Student: The target is a DUF3224 domain-containing protein from the Terrabacteria group.

Target sequence: MTGATVQKTTGSFQVTSMEEDTYQPLDGGGKLTRARGDQRFSGDVQGDGHVEWLMCYRPDGSAKFVGHQLMRCSIDGRSGTFVIEANGEFDGGASEGAWQIVPGSGTGDLIGIQGEGGFEARSGPNASYHLDVAFG

Starting minibinder: DLDEELETLFFFFFYILRNFIDNISDQIKQLKDALENADPDDPDTKEEIIRLLKNLAKKIYRFARNFNDFYEEFEELAEKKEREDD

Predicted starting complex, target first:
């Protein structure tokens, strides 16, 4: 924290669309896919998200993923966009992940946004999140 | 609102169900092919069949958990909707 106050945010989001395509079957029964989805955020972050994830499925149906998430939202009265870099695990329905805001990606009133957080989603469309932000 | 929440819940479950069906169909086909060509005295054949069965069991176990979570959420939303309609 170099002269900026960290603002802790929490809330939930709901997955409102999801498409997934295999681009590479793997020997042994795994696969690589591209997942695309939309999210609606509530709580301290209010707005929408769009994810583009690359999934690496193991033969047992679990996966690791990495990707980007474009946020179009308001935080504490500041509106704009920013990008989150995400990574995590998917078990065939439930997922959890870590979030790092890509430095320099903020626009509008969110210029200078930095931070990190994560999410947990059970096997439904709803997830809990936390995101600690600072503006510098 | 509750109608949108129910619609989203079913959309997500149907996405999970379609993925499960696709994955299981592929694995059942592999298991059928392995059994049709099996020499039951060949250790490599036994090992392959056991591996396929272990992976299938894990996918089924995970889907059952996913269905239970979906059903619990469905029951909560349906009960809440009944109270609002009264």
């Amino acid at each position: 924290m170099t002269g900026a106050t960290v603002q802790k945010t929490t809330g939930s989001f709901q997955v409102t669309s999801m498409e997934e395509d295999t681009y590479q079957p793997l020997d042994g029964g795994g696969k690589l896919t591209r997942a695309r989805g939309d999210q609606r955020f509530s709580g301290d972050v209010q707005g929408d998200g769009h994810v583009e994830w690359l999934m690496c499925y193991r033969p047992d149906g679990s996966a690791k993923f990495v990707g980007h998430q474009l946020m179009r939202c308001s935080i504490d009265g500041r509106s704009g966009t920013f990008v989150i870099e995400a990574n995590g695990e998917f078990d065939g329905g439930a997922s959890e992940g870590a979030w790092q805001i890509v430095p320099g990606s903020g626009t509008g009133d969110l210029i200078g946004i930095q931070g990190e957080g994560g999410f947990e989603a059970r096997s439904g469309p709803n997830a809990s999140y936390h995101l600690d932000v600072a503006f510098g | 609102d509750l109608d949108e929440e129910l619609e989203t819940l079913f959309f997500f479950f149907f996405y999970i169900l379609r993925n499960f069906i696709d994955n299981i169909s592929d694995q059942i086909k592999q298991l059928k092919d392995a059994l049709e060509n099996a020499d039951p005295d060949d250790p490599d054949t036994k090992e392959e069949i056991i591996r396929l069965l272990k992976n299938l069991a894990k996918k089924i176990y995970r889907f059952a958990r996913n269905f239970n979570d979906f059903y619990e959420e469905f029951e909560e939303l349906a009960e809440k909707k009944e109270r609002e309609d009264d």

All structures and outcomes here are computed predictions, untested by experiment.

What is the predicted effect on binding of mutating the binder's Tyr15 to Trp and Asp69 to Ser?

Tutor: Essentially unaltered binding, so the starting design remains the parent. Trp15 keeps tyrosine's contact with target Met18 and hydrogen bond to Glu20, and leans on Phe90 instead of Glu20. Ser69 loses aspartate's hydrogen bond to target Ser123. A gain and a loss may cancel.

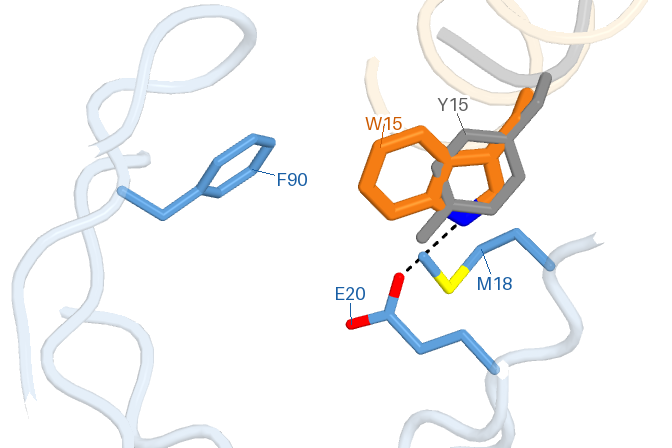
Tyr15 to Trp, with the old side chain gray, the new one orange, and target Met18, Glu20 and Phe90 blue. The close-ups each come from a single predicted structure, whose polar contacts are dashed; the text counts only contacts that most of the models share.

Student: How would Asn19 to His with Arg65 to Lys change the interaction?

Tutor: It is predicted to weaken it. In the parent, Asn19 grazes target Glu20 and Arg65 forms a salt bridge with target Asp91. The new design cannot be placed reliably on the target, so contacts offer no explanation.

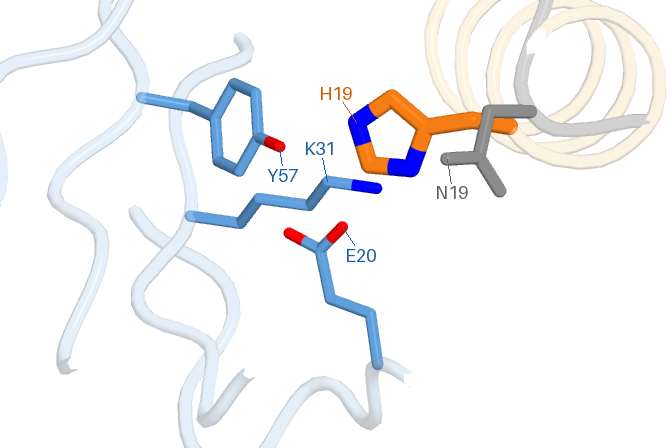
Asn19 to His, with target Glu20, Lys31 and Tyr57.

Student: Does Ile16 to Leu make a stronger binder than the parent, or a weaker one?

Tutor: A stronger one, by prediction, and it becomes the parent. Ile16 only brushes target Gly92, whereas Leu16 rests against target Gly93 and Ser123. Leucine branches farther from the backbone, which probably helps it reach these loops.

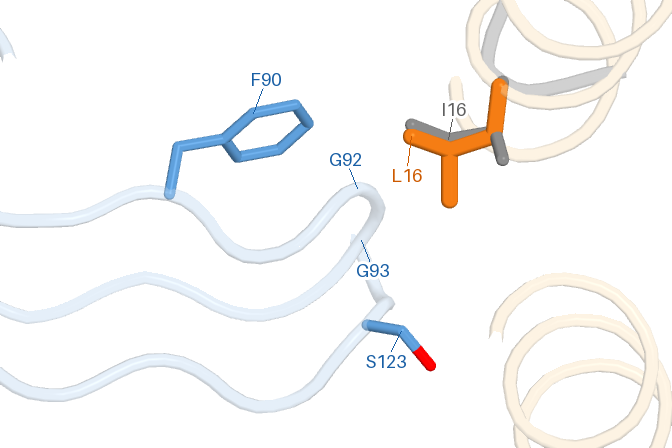
Ile16 to Leu, with target Phe90, Gly92, Gly93 and Ser123.

Student: Would Leu16 to Met with Arg62 to Phe bind less well than this parent?

Tutor: Yes, less well in the predictions. Met16 loses leucine's loop contacts. Phe62 lies against target Gly92 and Gly93, but cannot supply arginine's salt bridge to Asp60 or its hydrogen bonds to the backbone of Asp60 and Asp91. Either loss could matter.

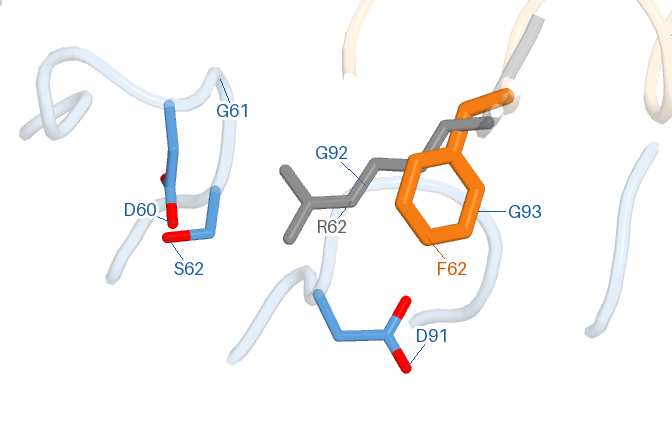
Arg62 to Phe, with target Asp60, Asp91, Gly92 and Gly93.

Student: Is the interaction likely to be reinforced by Gln30 to Val and Arg62 to Ala?

Tutor: No, it is expected to be undermined. Ala62 touches target Gly92 but gives up arginine's polar bonds, and Val30 loses a faint contact with target Gly29. Binder Leu16 also slips off target Gly93. The changes around position 62 look larger, but neither mutation is isolated.

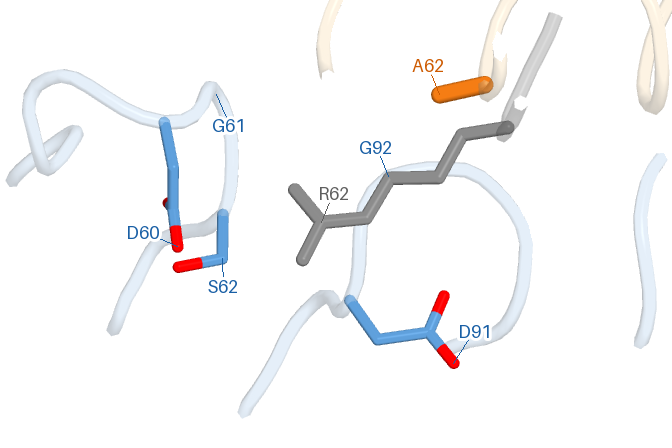
Arg62 to Ala, with target Asp60, Asp91 and Gly92.

Student: Does Tyr15 to Leu give the target a stronger partner?

Tutor: No, a far weaker one is predicted, with no dependable bound arrangement. Tyr15 sits against target Met18 and hydrogen-bonds to Glu20. Leucine lacks both a ring and a hydrogen-bond donor. The tolerated tryptophan has both, suggesting that this patch of strand favors the combination.

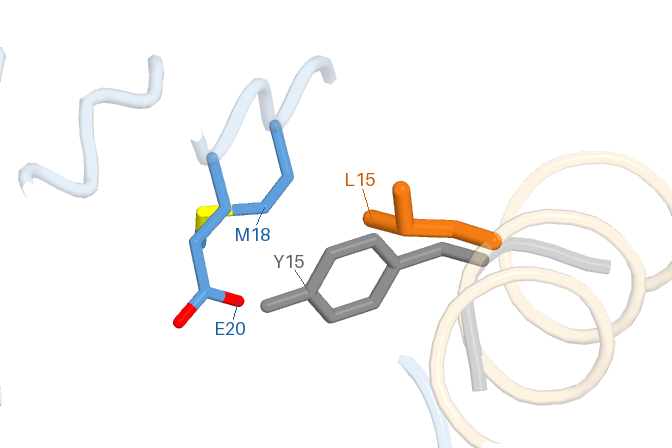
Tyr15 to Leu, with target Met18 and Glu20.

Student: Summarise the binding consequence of Arg83 to Ala.

Tutor: Predicted binding is about the same, and the parent stays. Neither side chain, near the end of the binder's second helix, makes lasting contact with the target.

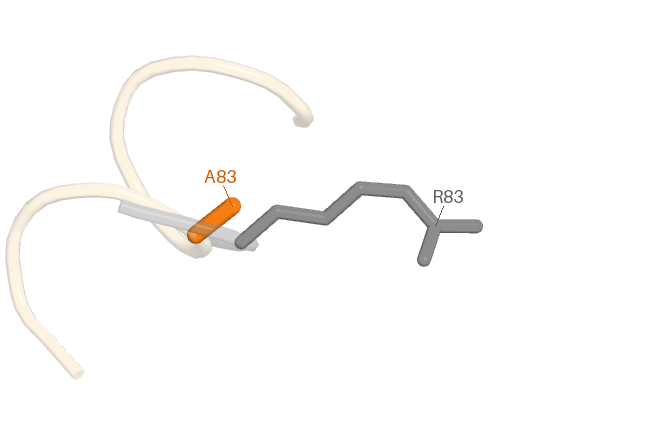
Arg83 to Ala, with no target residue near enough to draw.

Student: How would Lys59 to Ile with Asn66 to Val affect the interaction?

Tutor: It is predicted to strengthen it, and both mutations carry forward. Ile59 stays against target Asp60, losing lysine's contact with Gly61 and hydrogen bond to the Pro59 backbone. Val66 stays against target Ser123, without asparagine's hydrogen bonds to it and Gly92. Meanwhile, binder Gln27 and Gln30 gain hydrogen bonds to the backbone of target Gly28, while binder Asn23 loses one to target Lys31. The nonpolar pair may let the helices settle differently.

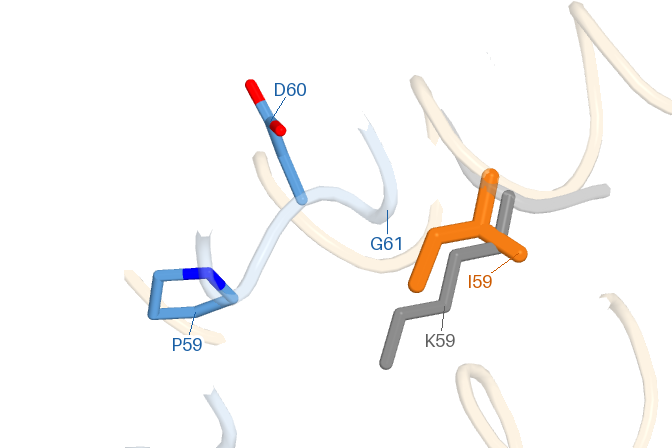
Lys59 to Ile, with target Pro59, Asp60 and Gly61.

Student: Which better describes Phe11 to Tyr with Tyr15 to Asn, a stronger binder or a weaker one?

Tutor: A weaker one, as modelled. Phe11 spans the target strand from Val15 to Met18. Tyr11 gains a hydrogen bond to that strand's backbone at Met18 but leaves Val15 and Thr16. The short Asn15 still touches target Met18 but no longer reaches Glu20. Reduced coverage of the strand is a plausible cause.

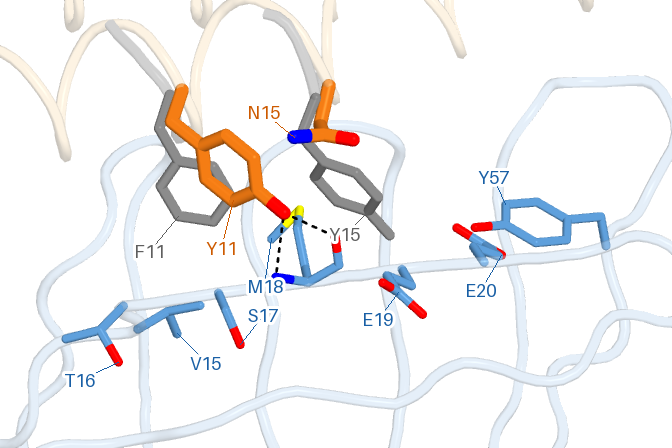
Phe11 to Tyr and Tyr15 to Asn, with target Val15 through Glu20 and Tyr57.

Student: Would Phe12 to Leu with Ile59 to Met bind less well than the parent?

Tutor: Yes, far less well, by prediction. Phe12 joins target Val15 to the loop of Ser123, Gly124 and Pro125, while Leu12 reaches only Pro125. Binder Phe11 loses part of its strand contact, and binder Asp69 its hydrogen bond to target Ser123. Met59 keeps target Asp60 and adds Gly61, so the visible damage lies mainly around position 12.

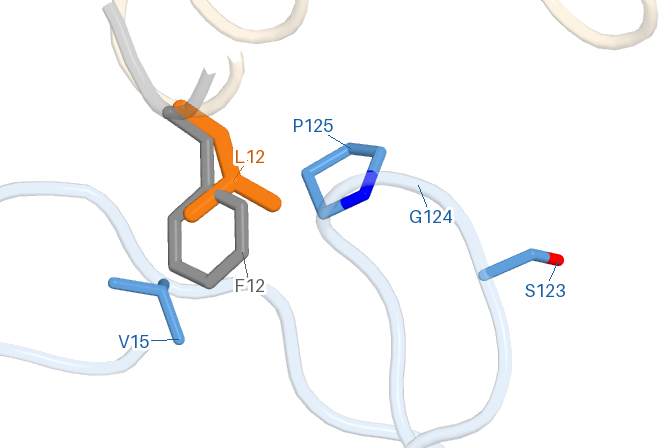
Phe12 to Leu, with target Val15, Ser123, Gly124 and Pro125.

Student: Are Gln27 to Asp and Asp69 to Thr likely to reinforce the interaction?

Tutor: No, they are expected to undermine it. The shorter Asp27 loses the hydrogen bond to target Gly28, as does binder Gln30. Neutral Thr69 still touches target Ser123 but gives up the hydrogen bond to it and the parent's salt bridge with target Arg122. Both losses may contribute.

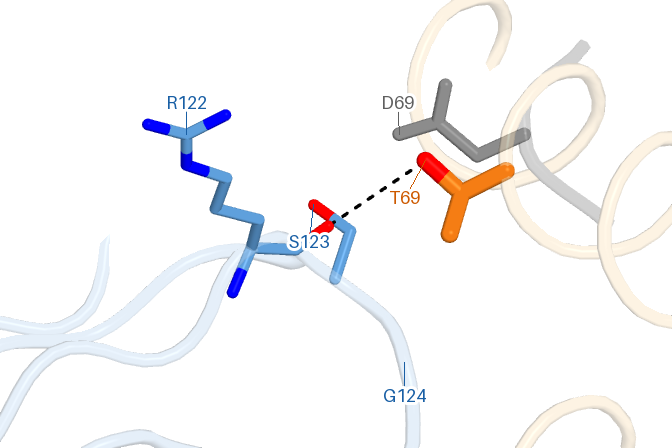
Asp69 to Thr, with target Arg122, Ser123 and Gly124.

Student: Does Phe12 to Leu alone give the target a stronger partner?

Tutor: No, a weaker one is predicted. Leu12 keeps target Val15 but loses the loop, and binder Phe11 again leaves target Val15 and Thr16. Leucine seems too small to span strand and loop together. The drop is smaller than with Met59 included, suggesting that methionine adds to the harm in that pairing.

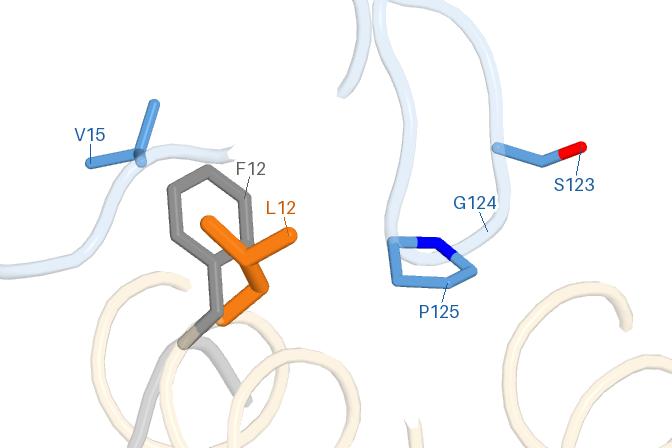
Phe12 to Leu, with target Val15 and Ser123 through Pro125.

Student: What is the binding consequence of Gln27 to Leu with Lys58 to Arg?

Tutor: Reduced predicted binding. Leu27 cannot make glutamine's hydrogen bond to target Gly28 and hardly meets Pro59, and binder Gln30 loses its bond too. Arg58 stays beside target Asp60 without lysine's salt bridge, so keeping a charge does not guarantee keeping its pairing.

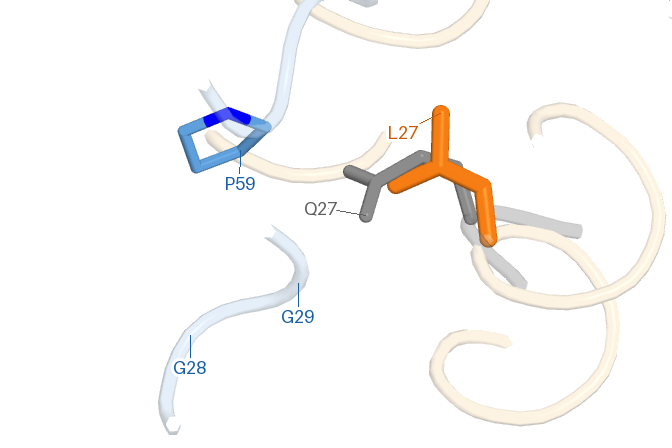
Gln27 to Leu, with target Gly28, Gly29 and Pro59.

Student: How would Phe11 to Ser with Tyr15 to Ile change the interaction?

Tutor: It is expected to weaken it. Little Ser11 loses all of phenylalanine's strand contacts, and Ile15 retains target Met18 but not Glu20. New hydrogen bonds from binder Asn23 to the backbone of target Pro59 and Gly61 apparently cannot make up for the two rings.

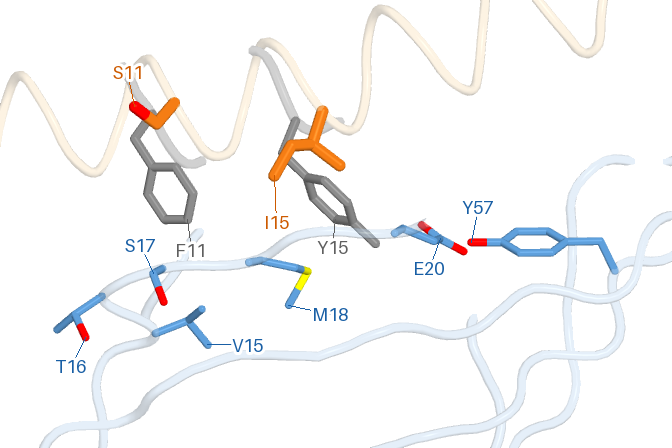
Phe11 to Ser and Tyr15 to Ile, with target Val15 through Met18, Glu20 and Tyr57.

Student: Is the design with Gln30 to Leu and Arg62 to Glu stronger or weaker than the parent?

Tutor: Neither; its predicted binding is equivalent. Leu30 touches target Gly28 without glutamine's hydrogen bond. Glu62 loses arginine's bonds to target Asp60 and puts a negative charge near target Asp91, while binder Lys58 loses its salt bridge. These contacts do not explain the tolerance.

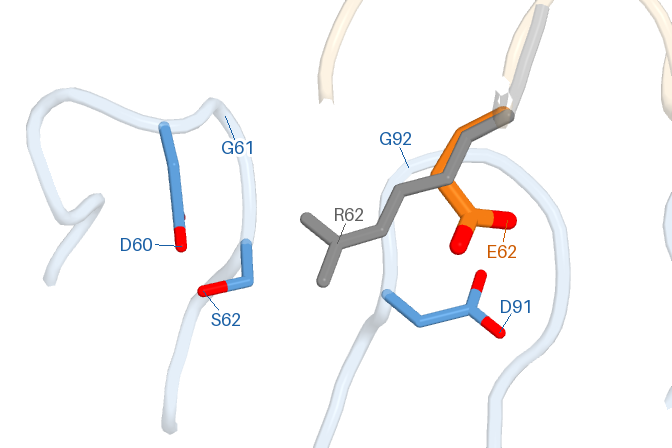
Arg62 to Glu, with target Asp60, Asp91 and Gly92.

Student: Would Arg62 to Lys with Asp69 to Glu bind less well?

Tutor: No, about as well, as modelled. Lys62 trades the bonds to target Asp60 for a hydrogen bond to the backbone of target Asp91. Glu69 preserves the salt bridge to target Arg122 and hydrogen bonding to Ser123. Similar chemistry seems to suffice, and the parent is kept.

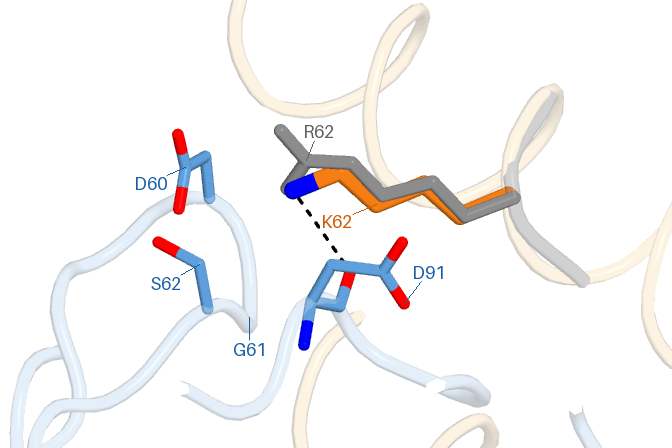
Arg62 to Lys, with target Asp60, Gly61, Ser62 and Asp91.

Student: Is Arg65 to Glu likely to reinforce the interaction?

Tutor: No, it is predicted to leave it much as it is. In this parent Arg65 only skims target Ser123, as does Glu65. Binder Arg62 switches its salt bridge from target Asp60 to Asp91, seemingly an even exchange.

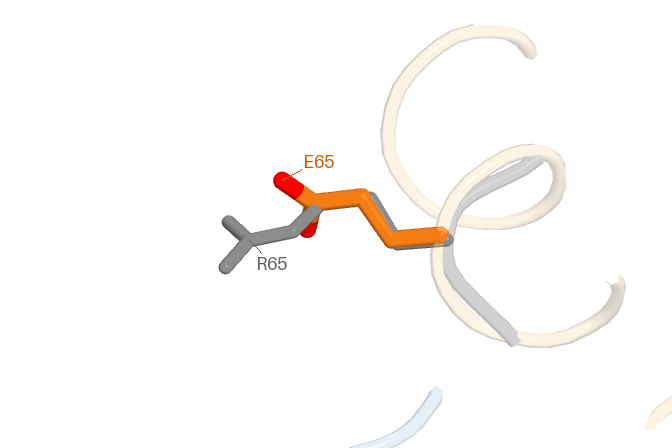
Arg65 to Glu, with no target residue near enough to draw.

Student: Do Thr8 to Ile and Gln30 to Val give the target a stronger partner?

Tutor: Yes, a stronger one is predicted, and it becomes the parent. Ile8 meets target Gln14 and Pro125 as threonine does, perhaps more snugly with its larger nonpolar surface. Val30 touches target Gly28 without the hydrogen bond. Binder Glu4 gains a salt bridge to target Arg40, and binder Asn23 regains its bond to target Lys31. Neither mutation can be credited alone.

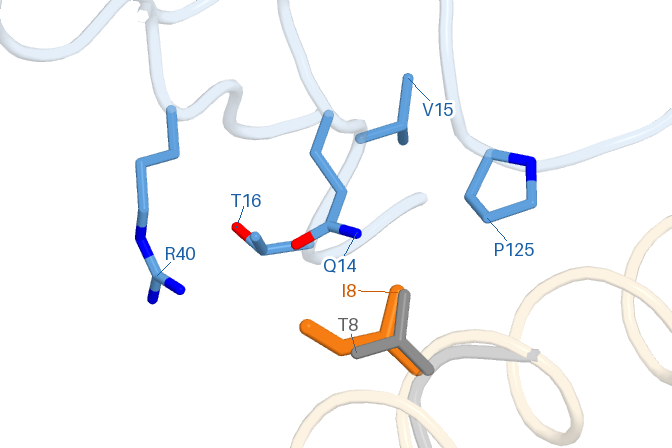
Thr8 to Ile, with target Gln14, Arg40 and Pro125.

Student: Summarise the effect of Asp22 to Glu with Ala78 to Leu.

Tutor: Predicted binding is about unchanged, so the parent stays. The longer Glu22 forms a salt bridge with target Lys31, which aspartate scarcely reaches, while position 78 remains out of contact. Competition from water may limit the bridge's value.

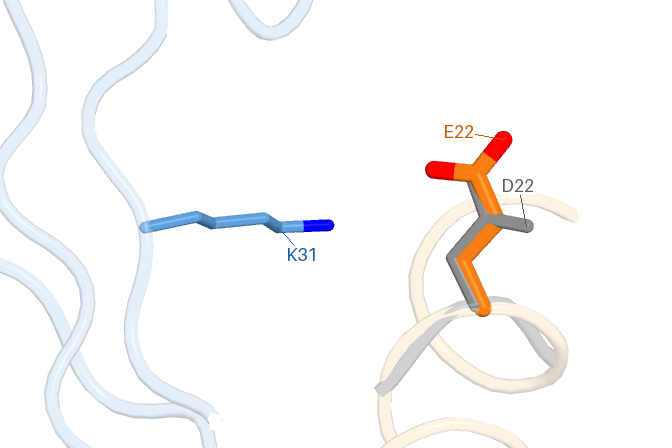
Asp22 to Glu, with target Lys31.

Student: Which design is best overall?

Tutor: The one carrying Thr8 to Ile, Ile16 to Leu, Gln30 to Val, Lys59 to Ile and Asn66 to Val. It is predicted to bind far better than the start, with a confidently modelled interface.

Its sequence: DLDEELEILFFFFFYLLRNFIDNISDQIKVLKDALENADPDDPDTKEEIIRLLKNLAKIIYRFARVFNDFYEEFEELAEKKEREDD

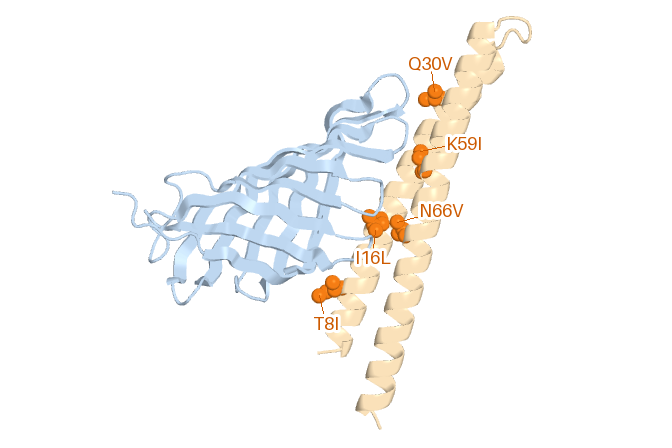
The final complex, with the target pale blue, the binder pale orange and the mutated side chains as orange spheres.

Student: What does this target want from a binder?

Tutor: The predictions favor an aromatic core on the binder's first helix: Phe11 along the target strand, Phe12 between strand and loop, and a hydrogen-bonding ring at 15 for target Met18 and Glu20. Around it they favor leucine at 16 and nonpolar side chains introduced in pairs, Ile8 with Val30 and Ile59 with Val66.

Among polar contacts, they favor binder Gln27 for the target's Gly28 backbone, Lys58 for the target's Asp60, and an acid at 69 for the target's Arg122 and Ser123, though this evidence comes from paired mutations. Binder position 62 accepts long side chains of either charge, while designs with alanine or phenylalanine there fare worse. Above all, the predictions argue against replacing the rings at 11, 12 and 15 with smaller side chains.